Researcher: The target is the bacterial putative mRNA interferase YoeB: MGRNRVPAASPRKRQPPEKRTGATRSGQGAPAKPAALVWADQAWEDYLWFSQNKPALHKRINRLIEEIQQTPYTGIGKPEPLKHELAGYWSRRVDDEHRLVYQVKGSQVLIAQCRFHYKKT

The starting design is an 89-residue minibinder: SQEELDAEYRKQIKAVAAKIEAQYDKVMARLRRRLKKAGGEEAEAVKFAMIRLVSAEMVFNVLMDDPDVELEEALKRLKRILAEMKSIR

Predicted structure:
Amino acid sequence: MGRNRVPAASPRKRQPPEKRTGATRSGQGAPAKPAALVWADQAWEDYLWFSQNKPALHKRINRLIEEIQQTPYTGIGKPEPLKHELAGYWSRRVDDEHRLVYQVKGSQVLIAQCRFHYKKT
Amino acid sequence: SQEELDAEYRKQIKAVAAKIEAQYDKVMARLRRRLKKAGGEEAEAVKFAMIRLVSAEMVFNVLMDDPDVELEEALKRLKRILAEMKSIR
Repeated sequence: MGRNRVPAASPRKRQPPEKRTGATRSGQGAPAKPAALVWADQAWEDYLWFSQNKPALHKRINRLIEEIQQTPYTGIGKPEPLKHELAGYWSRRVDDEHRLVYQVKGSQVLIAQCRFHYKKT
Repeated sequence: SQEELDAEYRKQIKAVAAKIEAQYDKVMARLRRRLKKAGGEEAEAVKFAMIRLVSAEMVFNVLMDDPDVELEEALKRLKRILAEMKSIR
């Protein structure tokens, strides 16, 4: 098995989906603002795919995100840190095949991945 | 017989799992070389590719540790994991 399987990822792809926080409880009206969600482009597309095709998993992802915003490194989904080059990223289980990969940077949570992809062709 | 069918599935599972381990090492080595040379946007793209690879490995490990998955289903899922790893550039 590969031994150096944890590099850090760039936050650049987080920009477009911030308006889409309606999929989470990110929030309005909290005494301290919860961390804003930023989505990598592919992660956002996959999140929408879950909303249309796998609503139970979409709901699970929402619960995981809510938990992350309140307690970034503990709670549901068996949070595990990624290692090596991906130090700073964490993974939680959505189900047997899908993982939510995220990084907390200051007041932001970057969602880097939420769906296992099958080969298209 | 069912025993012969199961033995064939186990043989194929072992073969595909070995390919997955080799593919992981090959892709990770390539991504590390690219990351060493990369800056800015390219470094970001390499790190997202690494996340895809590590996620596939985590799915692989959970699958290989699950005693309850039927052999035919396990083989099917392993082939999909291998295909995901092969698709990473």

How does it sit?

Modeller: Every complex here is modelled, so structures and outcomes alike are predictions rather than measurements. The binder's second helix lies against the target's strands and the loop carrying Glu85 and Leu86. Its first helix also reaches target Glu85, while its third meets target Glu97, Phe116, His117 and Tyr118.

Researcher: Binder Ile51, in the second helix, rests against target Leu86, Tyr89, Val101 and Gln113. What does p.Ile51Gly do?

Modeller: It brings a large predicted loss against the start, and the binder cannot be placed reliably. Glycine has no side chain, so it probably leaves this mostly hydrophobic patch unfilled, and may loosen the helix too.

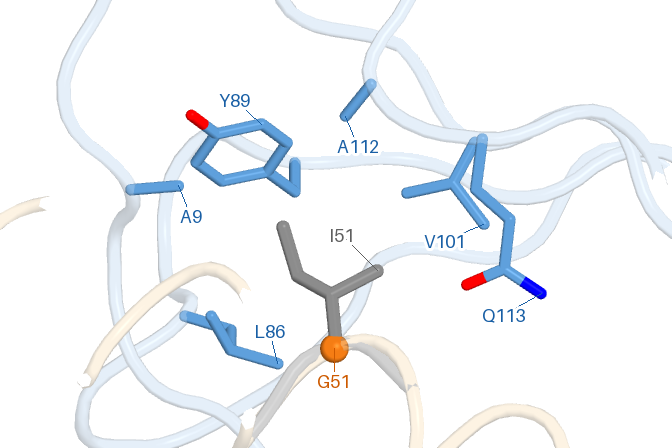
The binder's p.Ile51Gly is overlaid on the earlier pose, with the old side chain gray, the new residue orange and target residues, including Leu86, Tyr89 and Val101, blue. In every panel, a dashed line is a polar contact in that particular model; the text follows the consensus of the predictions, so the two can differ.

Researcher: And p.Ile51Met, at the same patch?

Modeller: It comes out behind the start in the prediction. Methionine keeps target Leu86, Tyr89 and Val101 but trades Gln113 for Ala112 as the binder shifts. A flexible chain may fill this space less snugly than branched isoleucine.

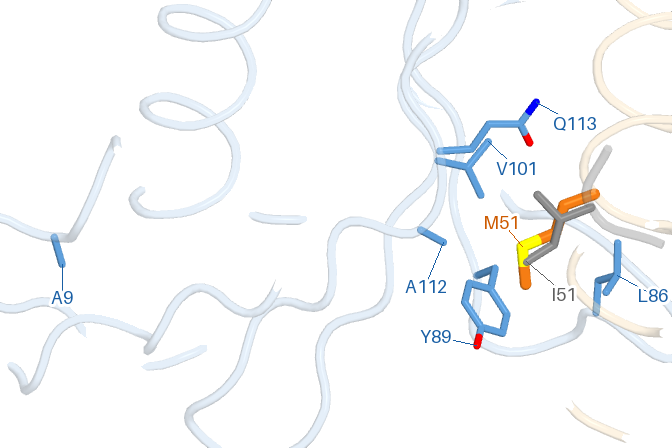
Mutation p.Ile51Met appears among target Leu86, Tyr89, Val101, Ala112 and Gln113.

Researcher: What about p.Glu21Asp + p.Lys47Arg? Binder Glu21, in the first helix, has no lasting target contact, and Lys47, in the second, grazes target Leu86.

Modeller: The prediction is level with the start. The binder shifts, but its Asp21 still finds no steady partner and Arg47 only brushes target Glu85 and Leu86. Both mutations preserve charge at peripheral positions, which probably explains the tolerance.

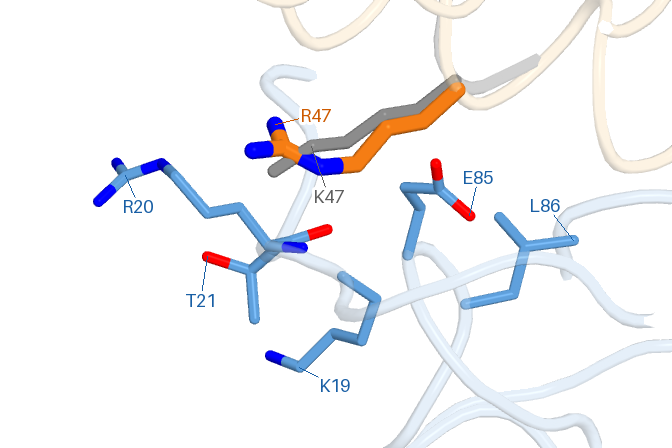
An overlay shows p.Lys47Arg with target Glu85 and Leu86.

Researcher: Binder Met58, in the second helix, lies against target Leu82, Ser91 and Arg99. How does p.Met58Asn fare?

Modeller: It falls far behind the start in the prediction, with no dependable placement on the target. Asparagine may be too short to replace methionine's packing with useful hydrogen bonds.

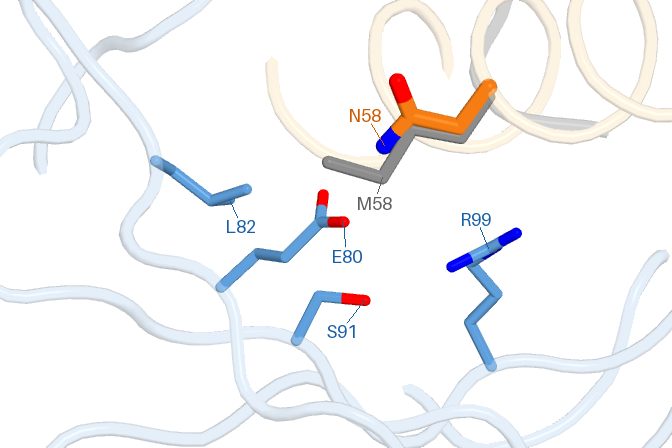
Mutation p.Met58Asn is laid onto the earlier pose beside target Glu80, Leu82, Ser91 and Arg99.

Researcher: Take p.Arg32Thr + p.Ile51Trp. Binder Arg32, in the first helix, forms a salt bridge with target Glu85, and binder Ile51 occupies the hydrophobic patch.

Modeller: The predicted loss against the start is large, and no trustworthy arrangement emerges. Tryptophan may overcrowd the patch, and threonine cannot form the salt bridge, but their effects cannot be separated.

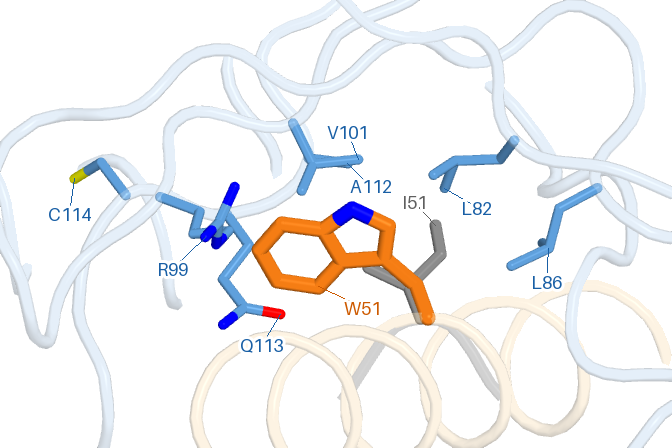
Mutation p.Ile51Trp is laid onto the earlier pose near target Leu86, Val101 and Gln113.

Researcher: What of p.Leu35Phe + p.Phe48Trp? The binder's first-helix Leu35 touches target Glu85, and its second-helix Phe48 covers target Ala40 and Ala112.

Modeller: This variant comes out far behind the start in the prediction. Both larger side chains keep their partners, but the binder moves and its Ile51 loses target Gln113. Extra bulk at either site may disturb the central helix's fit.

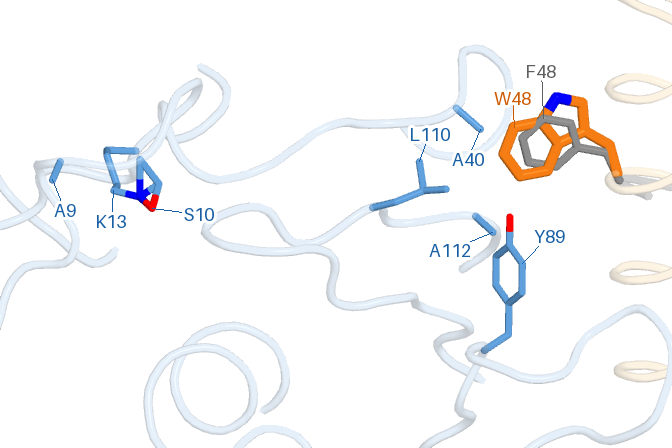
Mutation p.Phe48Trp is shown with target Ala40, Tyr89 and Ala112.

Researcher: In the third helix, binder Ile81 leans on target Phe116. What follows from p.Ile81Leu?

Modeller: There is essentially no predicted change from the start. Leucine still meets target Phe116, and a shift brings binder Ala56 against that ring too. Either hydrophobic isomer seems adequate.

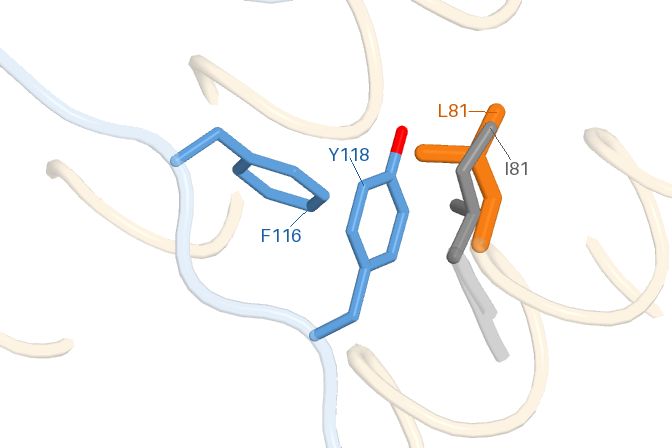
Mutation p.Ile81Leu appears beside target Phe116 and Tyr118.

Researcher: And p.Met50Leu? Binder Met50, in the second helix, contacts target Glu85 and Leu86.

Modeller: It is about even in the prediction, so the start remains the best design so far. Leucine keeps only target Leu86. As the binder shifts, its Ala83 meets target Tyr118 and its Glu84 hydrogen-bonds to that tyrosine's backbone, perhaps compensating.

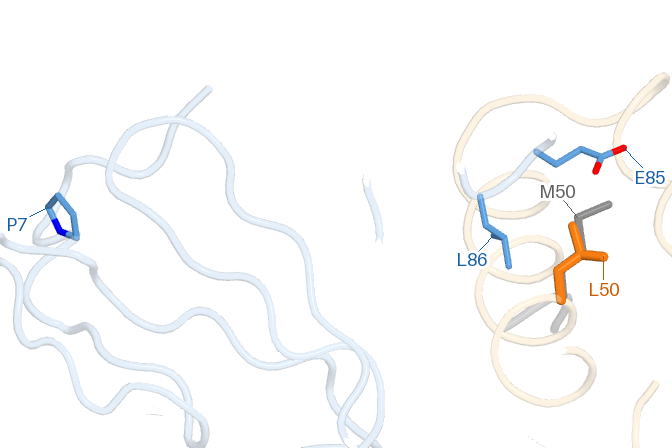
Mutation p.Met50Leu is drawn with target Glu85 and Leu86.

Researcher: Consider p.Ser55Thr + p.Arg80Lys. The binder's second-helix Ser55 hydrogen-bonds to target Gln113, and its third-helix Arg80 rests on target Tyr118.

Modeller: The pair gives a predicted gain and becomes the best design so far. Binder Thr55 keeps the hydrogen bond and adds packing against target Arg99, while binder Lys80 stays on target Tyr118. Threonine's extra methyl group is a plausible contributor, though neither mutation is assessed alone.

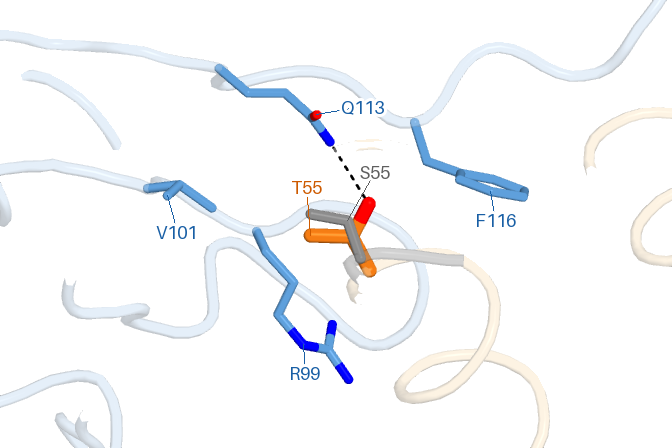
Mutation p.Ser55Thr sits among target Arg99, Val101, Gln113 and Phe116.

Researcher: With that pair carried forward, binder Met58 touches target Ser91. What does p.Met58Arg do?

Modeller: The result is a predicted loss. Arginine forms a salt bridge with target Glu80 and a hydrogen bond to the backbone of target Pro81, but the binder shifts, bringing its Arg52 near the similarly charged target Lys119. Accommodating the long, charged side chain may cost more than its bonds return.

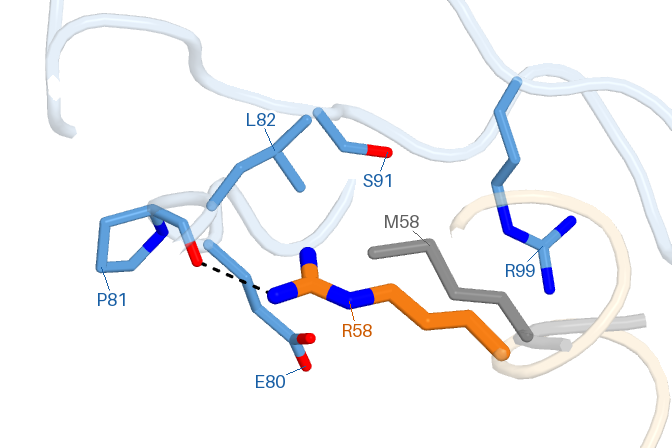
Mutation p.Met58Arg appears with target Glu80, Pro81, Ser91 and Arg99.

Researcher: And p.Met58Gln, replacing the same contact with target Ser91?

Modeller: It comes out ahead in the prediction and joins the best design so far. Glutamine hydrogen-bonds to target Glu80 and Ser91. One carbon longer than asparagine, yet uncharged and smaller than arginine, it probably reaches these polar groups without displacing the binder.

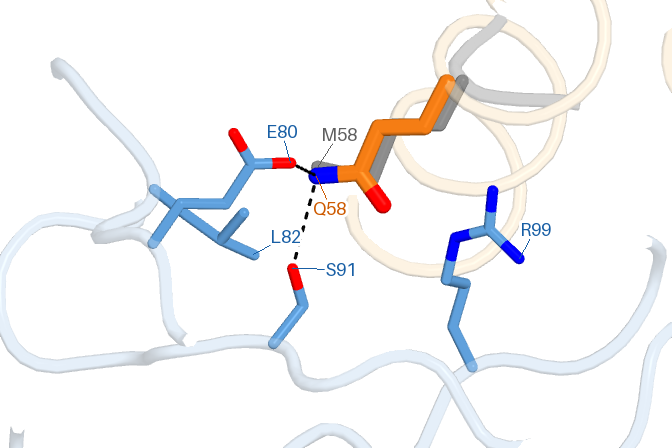
Mutation p.Met58Gln is shown with target Glu80, Leu82, Ser91 and Arg99.

Researcher: How about p.Arg32Tyr + p.Met50Ile? Binder Arg32 has its salt bridge to target Glu85, and binder Met50 lies against target Glu85 and Leu86.

Modeller: Against the best design so far, that is a large predicted loss. In the shifted complex, tyrosine touches target Glu85 without pairing with its charge, and isoleucine retains only target Leu86. The missing salt bridge is a likely cause, but isoleucine's branching near the backbone could also matter.

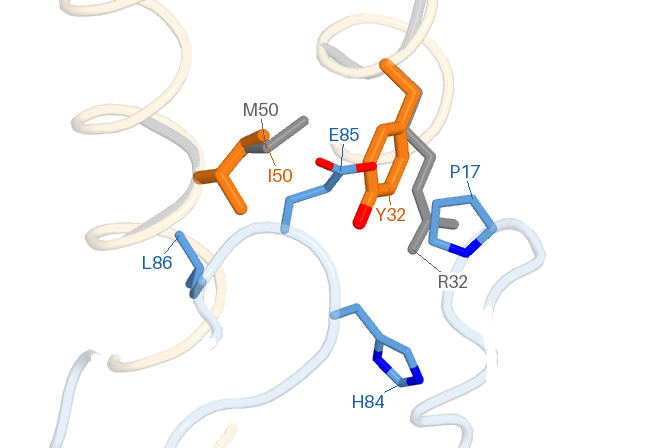
An overlay shows p.Arg32Tyr + p.Met50Ile with target His84, Glu85 and Leu86.

Researcher: Binder Glu44, in the second helix, has no regular target partner. What happens with p.Glu44Met?

Modeller: The prediction is roughly unchanged, and the mutation is not kept. The binder shifts and methionine only skims target Tyr89, probably burying too little surface to matter.

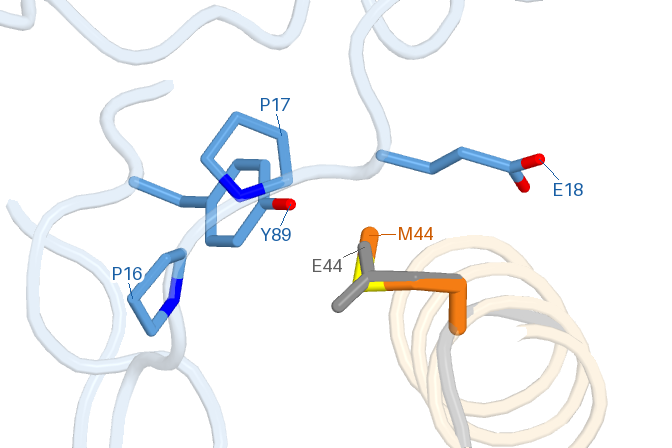
An overlay shows p.Glu44Met with target Pro17 and Tyr89.

Researcher: Binder Arg52, in the same helix, makes glancing contact with target Gln113. What about p.Arg52Ala?

Modeller: A predicted gain makes this the best design so far. The backbone of binder Ala52 hydrogen-bonds to target Gln113, and binder Ala49 and Ala52 both settle against target Tyr118. Binder Lys80 now meets target Phe116, and binder Glu84 hydrogen-bonds to the backbone of target His117. Removing a long, charged side chain probably lets the binder shift closer to this loop.

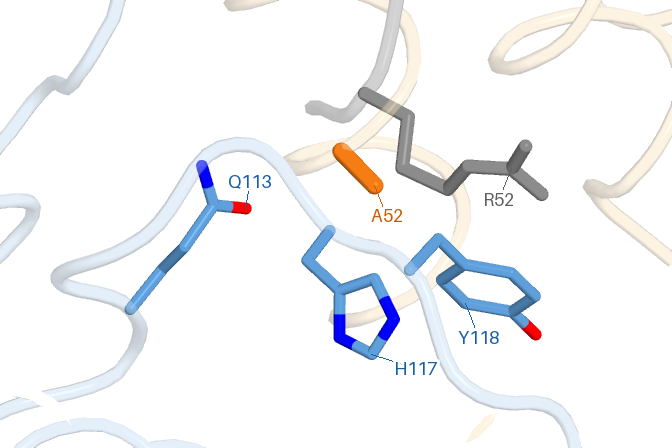
Mutation p.Arg52Ala appears beside target Gln113, His117 and Tyr118.

Researcher: What of p.Val54Leu + p.Thr55Arg? The binder's second-helix Val54 rests on target Leu86, and its Thr55 engages target Arg99 and Gln113.

Modeller: The variant comes out far behind the best design so far in the prediction. The binder adopts a different pose, with leucine scarcely reaching target Leu86. Arginine lies against target Gln113 and Phe116 without threonine's hydrogen bond. One or both replacements may be too large for this helix face.

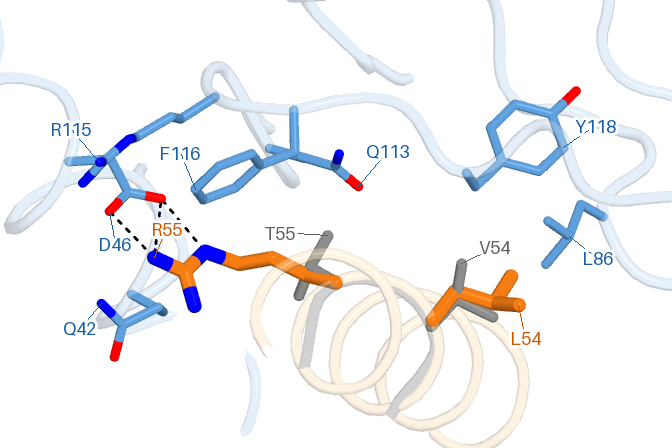
An overlay shows p.Val54Leu + p.Thr55Arg with target Leu86, Gln113 and Phe116.

Researcher: Farther along that helix, binder Val59 touches target Glu97. How does p.Val59Asp fare?

Modeller: The predicted loss is large. Aspartate forms a salt bridge with target Arg99, which binder Gln58 also engages. But the binder shifts, its Ala49 and Ala52 leave target Tyr118, and its Glu84 loses the bond to target His117. The new charge may pull the helix away from a better overall fit.

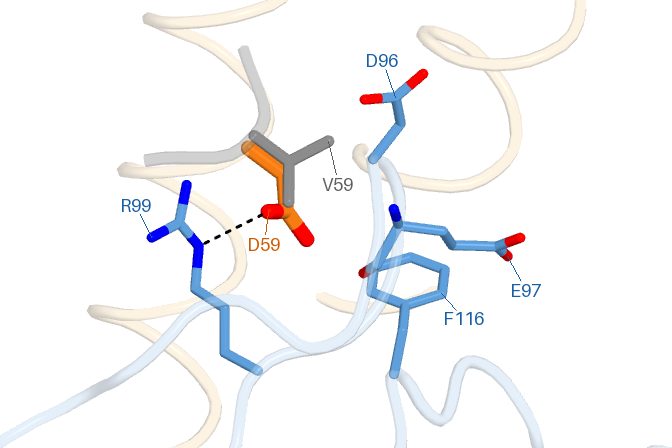
Mutation p.Val59Asp is drawn with target Asp96, Glu97 and Arg99.

Researcher: And p.Thr55Ser + p.Val59Ser, where binder Thr55 meets target Arg99 and Gln113, and binder Val59 meets target Glu97?

Modeller: In the prediction, it lands far behind the best design so far. Binder Ser55 keeps the bond to target Gln113 but loses target Arg99, while binder Ser59 hydrogen-bonds to the backbone of target Glu97. The binder shifts, and its Glu84 loses the bond to target His117. The serines probably give up useful packing, though each one's share is unclear.

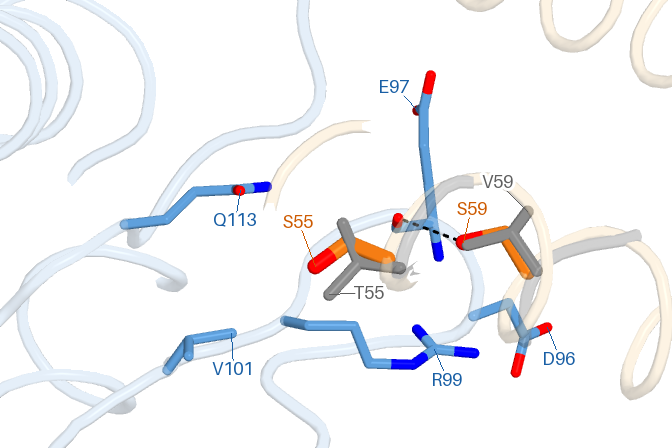
Mutations p.Thr55Ser + p.Val59Ser appear with target Glu97, Arg99 and Gln113.

Researcher: Which design ranks highest overall?

Modeller: The one carrying p.Arg52Ala + p.Ser55Thr + p.Met58Gln + p.Arg80Lys, which has a confidently modelled interface and comes out far ahead of the start in the prediction: SQEELDAEYRKQIKAVAAKIEAQYDKVMARLRRRLKKAGGEEAEAVKFAMIALVTAEQVFNVLMDDPDVELEEALKRLKKILAEMKSIR

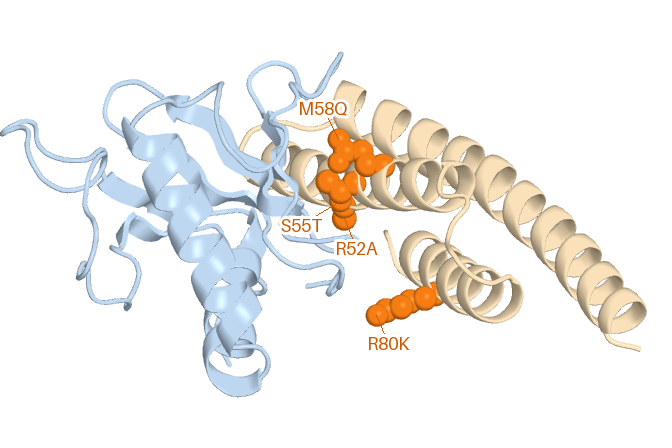
The whole complex shows the target in pale blue and the binder in pale orange, with side chains that differ from the start as orange spheres.

Researcher: What does this target want from a binder?

Modeller: The predictions favor a closely fitted second helix. Binder Ile51 supplies a branched hydrophobic side chain for target Leu86, Tyr89 and Val101, flanked by binder Phe48 and Val54. Binder position 52 suits small alanine, 58 a neutral amide long enough to reach target Ser91, and 59 nonpolar valine. Evidence from paired mutations also supports binder Thr55 against target Arg99 and Gln113, and binder Arg32 opposite target Glu85. On the third helix, binder Lys80, Ile81 and Glu84 cover the target loop around Phe116, with leucine serving equally at 81.

The predictions argue against emptying binder position 51, placing asparagine or arginine at 58, or putting aspartate at 59. Less certainly, they disfavor extra bulk at 35, 48, 51, 54 and 55. A new salt bridge appears to be a poor trade here when it disturbs the surrounding fit.